Mutational analysis of a nanobody against a Rhizobium DUF982 domain-containing protein

Target, a DUF982 domain-containing protein from unclassified Rhizobium: MAFAPLGIAAQNGDEIHSINSIAQAIEYLTTKWPIRYGDAFEEALQACVDGVKGRVSPEQVRSAFLKAADAARMRVIP

Starting nanobody (the binder), numbered sequentially along the chain: QVQLQESGGGLVQPGGSLRLSCAASGTDISRDVLGWYRQAPGKERELVASIVFGDIKNYAESVEGRFTISRDNVKNTLYLQMNSLKPEDTAMYYCRDYDLYSWGQGTQVTVSS

Predicted starting complex, target first:
């Protein structure tokens, strides 16, 4: 459910969002994500669902989310 | 033998409406995370509407206020009501059930005058 916190922001945005749970990740991917397409996005959303169902670890979800953030050129603050 | 089958696409004029259906067979989708994607020619397949945990519905900004996602648990069917259609909504529309790791076959929506 929870993983090590992340701060993320749009490339040119000032607002930093703190994400530390699978629920926060899936909400952000489905509501505020700038690029809702591509393999990294789809894999991140699938990983979130798999994490909630216990099929993958929260850290695997965190890793997939980071890959999606990188593909979307978002700034990540560990 | 789980299958997702989309239907309800067609050719409509701008401003028109369509309701897409995604019938599920072989499984109960009543508690699944579900989504509608679309893929226009030459573009990536993108998420336009979703139902997530707690039956929370989310929409892409480009369709907010015009599209409505819903689920009929009796008919085991996911819907996308599309109102005020625009030429830029032209695409193949796919349903996705994240608990099944599968896509439907798609249904074409074409909006042109």

All structures were computed rather than measured, and each effect reflects how a prediction model scored the interface.

Step 1. The CDR3 mutation p.Asp99Trp was predicted to impair binding. Binder Asp99 had formed salt bridges with target Lys53 and Arg55, whereas the variant could not be placed on the target with confidence. A bulky, neutral indole was probably a poor partner for these two positive side chains. The starting design remained the baseline.

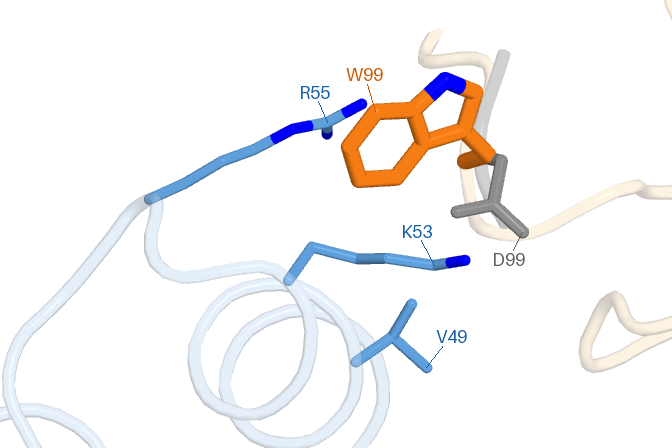
Binder p.Asp99Trp with target Val49, Lys53 and Arg55, showing the old side chain in gray, the new one in orange and target residues in blue. Here and below, any dashes link polar atoms that lie close in one sampled model; the text goes by what most predictions agree on, which may be fewer bonds.

Step 2. With p.Tyr98Trp in CDR3, predicted affinity increased. Like the tyrosine, tryptophan lay against target Leu45, Gln46 and Val49 and made a backbone hydrogen bond to Gln46. It also reached target Glu42, adding packing and a hydrogen bond, while binder Arg96 gained a salt bridge to that glutamate. The larger ring plausibly covered this helical surface better, although some contacts elsewhere were lost. The variant became the baseline.

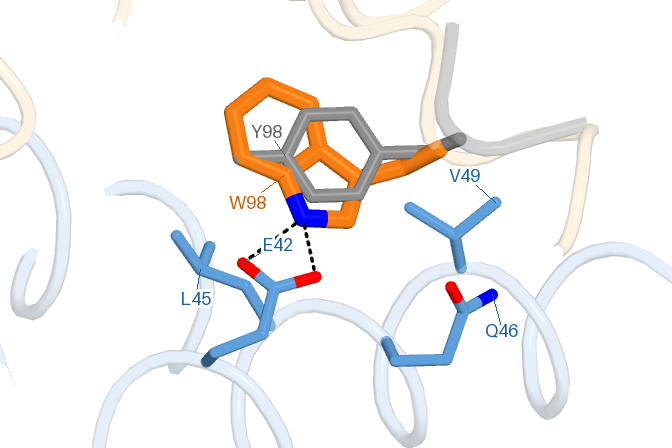
Binder p.Tyr98Trp with target Glu42, Leu45, Gln46 and Val49.

Step 3. The CDR3 variant p.Tyr101Trp underperformed the baseline in silico. Binder Tyr101 had packed against target Gln46 and Asp50 and hydrogen-bonded to both Asp50 and Arg55. Tryptophan kept the Asp50 bond but only rested against Arg55, which also lost its salt bridge with binder Asp99. A tyrosine hydroxyl can both donate and accept hydrogen bonds, which may suit this acid-base pair better than the donor-only indole. Tyr101 was retained.

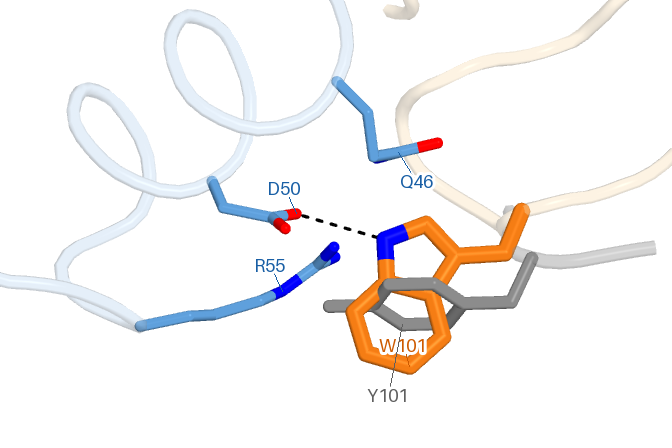
Binder p.Tyr101Trp with target Gln46, Asp50 and Arg55.

Step 4. Predicted affinity decreased with p.Arg96Thr in CDR3. The arginine had supplied a salt bridge to target Glu42 and a hydrogen bond to target Gln46; threonine, probably too short, made no consistent contact. Binder Arg45 took up a salt bridge with Glu42, but binder Tyr37 and Trp98 lost their hydrogen bonds to it. The baseline was unchanged.

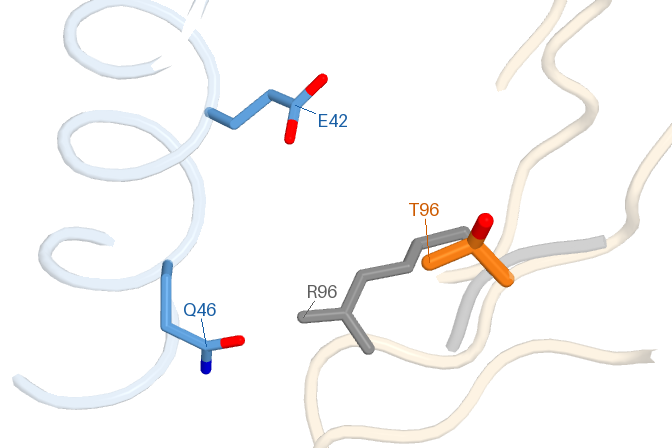
Binder p.Arg96Thr with target Glu42 and Gln46.

Step 5. The mutation p.Asp99Leu was predicted to impair binding severely. Binder Asp99 had paired with target Lys53 and Arg55 and made a backbone hydrogen bond to Arg55. With leucine, no reliable binding arrangement emerged. Because leucine is close to aspartate in size, the result pointed to lost charge and polarity more than to bulk. Asp99 was kept.

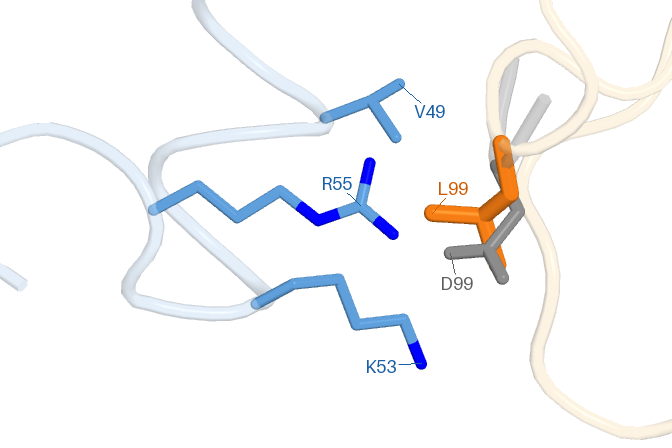
Binder p.Asp99Leu with target Val49, Lys53 and Arg55.

Step 6. In CDR2, p.Val52Trp left predicted affinity essentially unchanged. Binder Val52 had touched target Ile26 and Thr30, and tryptophan exchanged Thr30 for target Val49. Binder Arg31 and Phe53 gained contacts with target Lys53, while binder Arg96 and Trp98 lost theirs with target Glu42. Gains and losses appeared to cancel, and the mutation was not carried forward.

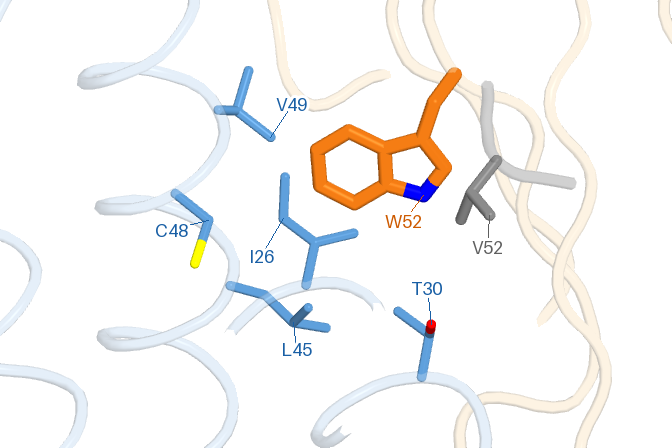
Binder p.Val52Trp with target Ile26, Thr30, Leu45, Cys48 and Val49.

Step 7. The CDR1 variant p.Val33Phe outperformed the baseline in silico by a wide margin. Valine had reached only target Val49, whereas phenylalanine also lay against target Val52 and Lys53. The ring probably covered more of this nonpolar helical patch, which the lysine's hydrocarbon stem could extend. Binder Arg31 gained a backbone hydrogen bond to Lys53, although binder Asp99 lost its salt bridge to target Arg55. This variant, carrying Phe33 and Trp98, became the baseline.

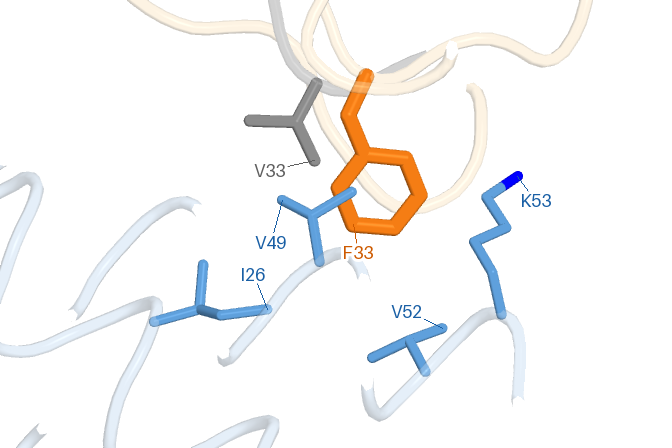
Binder p.Val33Phe with target Ile26, Val49, Val52 and Lys53.

Step 8. Predicted affinity fell sharply with p.Tyr101Asp. The binder's tyrosine had packed against target Gln46, Asp50 and Arg55 and hydrogen-bonded to the latter two; aspartate merely grazed Gln46. It was probably too short to span the site, and its charge may have been repelled by Asp50. The mutation was discarded.

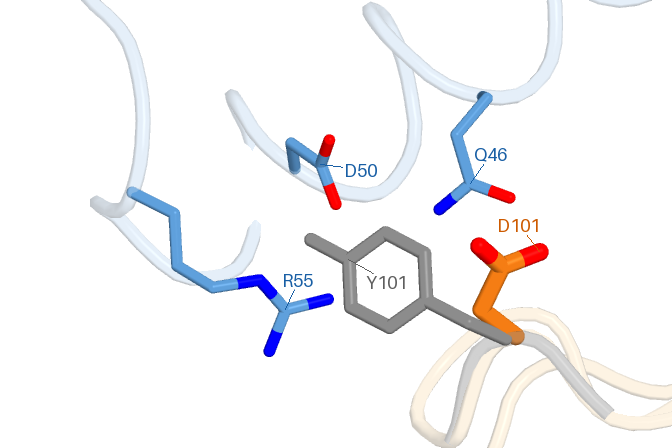
Binder p.Tyr101Asp with target Gln46, Asp50 and Arg55.

Step 9. Introduced into the Phe33-containing baseline, p.Tyr101Trp was markedly inferior by the score. Tryptophan touched only target Gln46, giving up the tyrosine's packing and hydrogen bonds with target Asp50 and Arg55. A new contact between binder Phe33 and target Ile26 did not compensate. As in step 3, a larger ring seemed no substitute for the phenol, and the baseline stood.

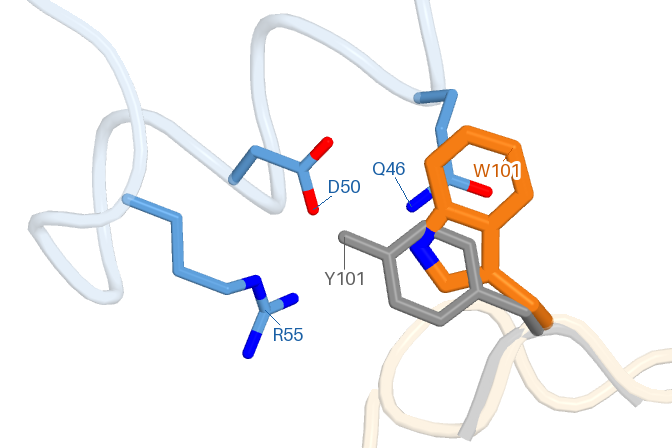
Binder p.Tyr101Trp with target Gln46, Asp50 and Arg55.

Step 10. The combination p.Trp98Tyr + p.Tyr101Lys was predicted to impair binding substantially. Binder Tyr98 kept target Leu45 and Val49 and the backbone bond to Gln46, but no longer packed against Gln46. Binder Lys101 touched Gln46 alone, without the former hydrogen bonds to target Asp50 and Arg55. This step by itself could not apportion the loss between the mutations, and neither was adopted.

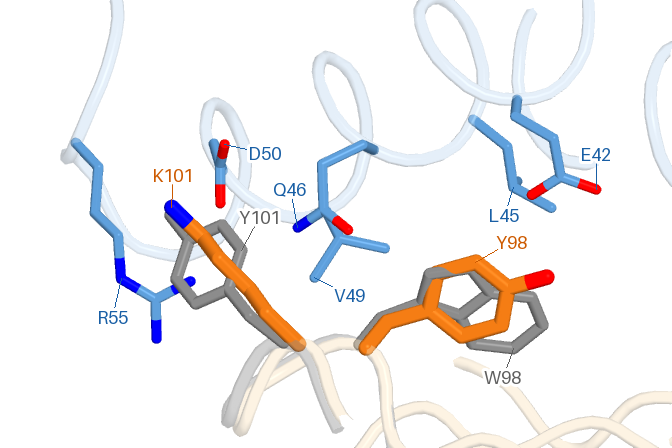
Binder p.Trp98Tyr + p.Tyr101Lys with target Glu42, Leu45, Gln46, Val49, Asp50 and Arg55.

Step 11. On its own, p.Tyr101Lys decreased predicted affinity. Lysine touched target Gln46 and formed a salt bridge with target Asp50, but lost the tyrosine's contacts with target Arg55. A positive charge apparently satisfied only the acidic half of the site. The decline was smaller than in step 10, suggesting that reverting binder Trp98 had added to that loss. The baseline was kept.

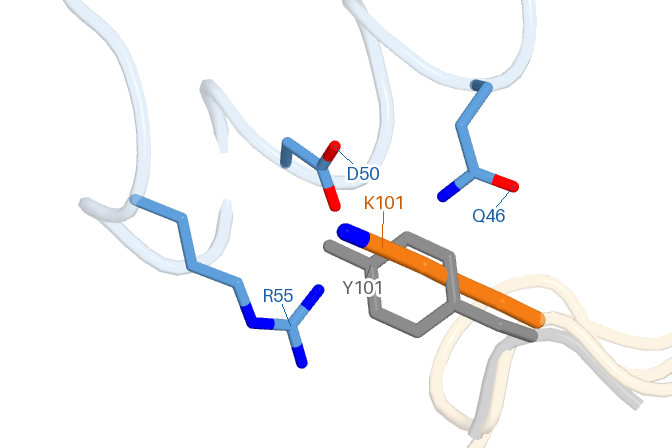
Binder p.Tyr101Lys with target Gln46, Asp50 and Arg55.

Step 12. The variant p.Tyr101Phe greatly underperformed in silico. Its ring still lay against target Gln46 and Asp50, but the hydrogen bonds to Asp50 and Arg55 disappeared, as did packing against Arg55. Binder Arg31 and Phe33 also lost contacts with target Lys53. Since only the hydroxyl had been removed, this was the clearest indication that the group mattered. Tyr101 stayed.

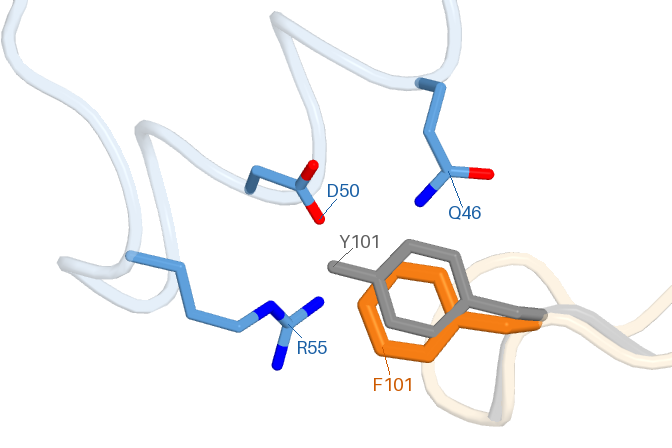
Binder p.Tyr101Phe with target Gln46, Asp50 and Arg55.

Step 13. A large decrease in predicted affinity followed p.Asp99Ser. Aspartate had packed against and formed a salt bridge with target Lys53, alongside a backbone hydrogen bond to target Arg55. Serine offered only a hydrogen bond to Lys53, and binder Arg31 and Phe33 lost contacts with that lysine. Polarity without charge seemed insufficient, and the baseline was retained.

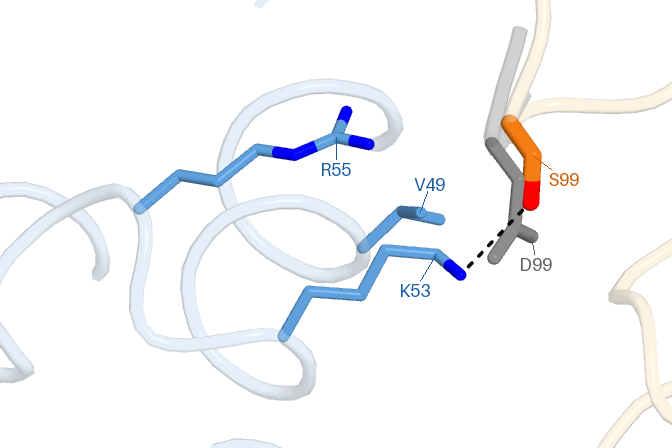
Binder p.Asp99Ser with target Val49, Lys53 and Arg55.

Step 14. By the score, p.Asp99Phe was far inferior to the baseline. Phenylalanine packed against target Val49 and Lys53 and made a backbone hydrogen bond to Lys53, but the salt bridge and the bond to target Arg55 were gone. Binder Arg31 and Phe33 again lost contacts with Lys53. Nonpolar packing apparently could not replace the ion pair, so Asp99 remained.

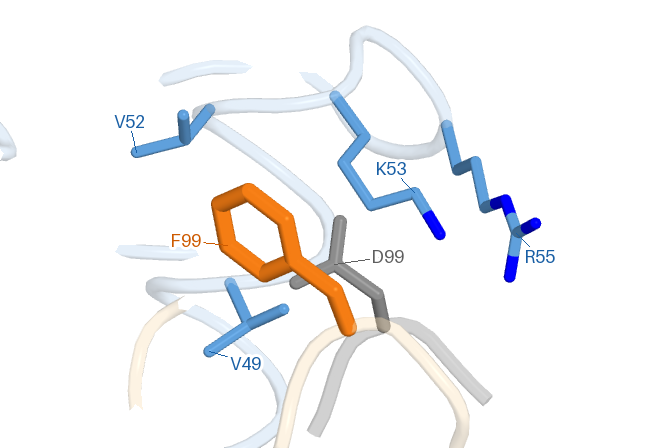
Binder p.Asp99Phe with target Val49, Val52, Lys53 and Arg55.

Step 15. Together, p.Phe33Gln + p.Arg96Gly were predicted to impair binding strongly, and the complex could not be modelled with confidence. The pair removed the binder ring that had covered target Val49, Val52 and Lys53, and the arginine that had hydrogen-bonded to target Gln46. Either loss could have contributed, as steps 4 and 7 suggested. Neither mutation was kept.

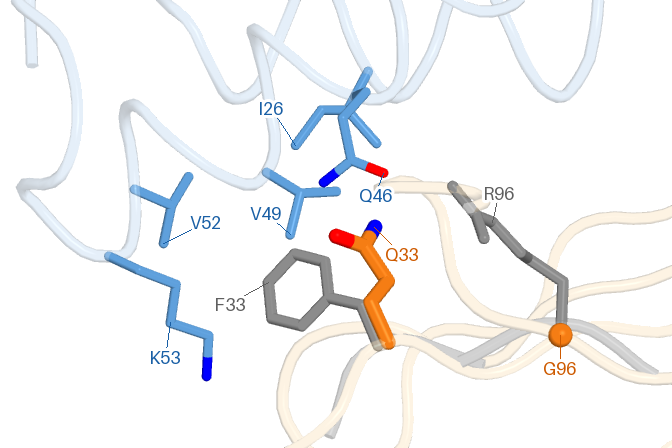
Binder p.Phe33Gln + p.Arg96Gly, superimposed on the baseline pose, with target Ile26, Gln46, Val49, Val52 and Lys53.

Step 16. The combination p.Asp32His + p.Asn58Ser was predicted to improve binding. At binder position 32 in CDR1, neither aspartate nor histidine made a consistent target contact. In CDR2, Ser58 preserved the asparagine's hydrogen bond and packing with target Thr30 but no longer touched target Thr31. These contacts did not explain the gain, and neither mutation was tested alone. Both entered the baseline.

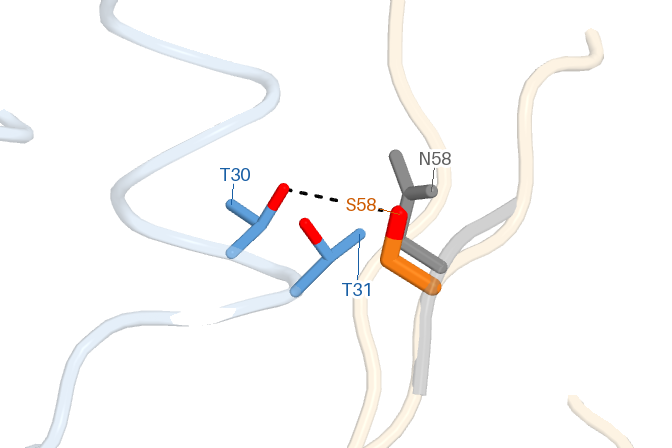
Binder p.Asn58Ser with target Thr30 and Thr31.

The best design overall carried p.Asp32His + p.Val33Phe + p.Asn58Ser + p.Tyr98Trp. It far outperformed the starting nanobody in silico, and its interface was predicted with confidence.

Final nanobody: QVQLQESGGGLVQPGGSLRLSCAASGTDISRHFLGWYRQAPGKERELVASIVFGDIKSYAESVEGRFTISRDNVKNTLYLQMNSLKPEDTAMYYCRDWDLYSWGQGTQVTVSS

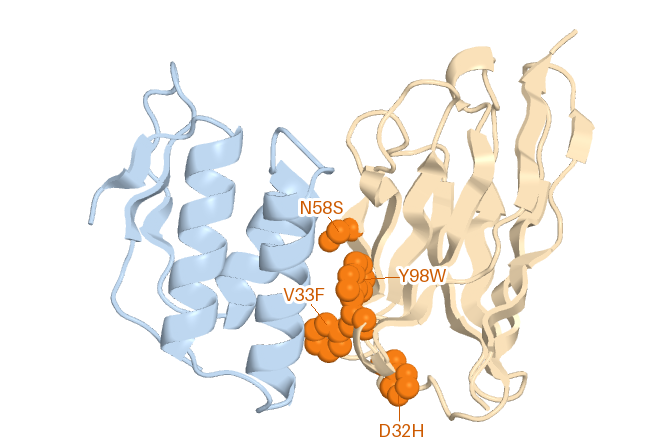
The whole final complex, with the target in pale blue, the binder in pale orange and side chains that differ from the start as orange spheres.

Against this target, the predictions favored large aromatic side chains over the nonpolar helical surface: binder Phe33 on target Ile26, Val49, Val52 and Lys53, and binder Trp98 on target Leu45, Gln46 and Val49. The neighboring polar sites favored closely matched chemistry. Binder position 99 was best served by an acidic aspartate facing target Lys53, position 101 by a tyrosine whose hydroxyl could link target Asp50 and Arg55, and position 96 by a long, basic arginine reaching target Gln46.

Binder Phe53 on target Ala23, Ile26 and Val52, and framework contacts with target Arg36, Tyr37, Phe41 and Glu42, also contributed to the modelled interface but were not tested by mutation. Binder position 52 tolerated added bulk without benefit, and His32 and Ser58 were favored only as a pair. The predictions argued against neutralizing binder Asp99, shortening Arg96, returning to smaller side chains at positions 33 and 98, or replacing Tyr101, even with another aromatic residue.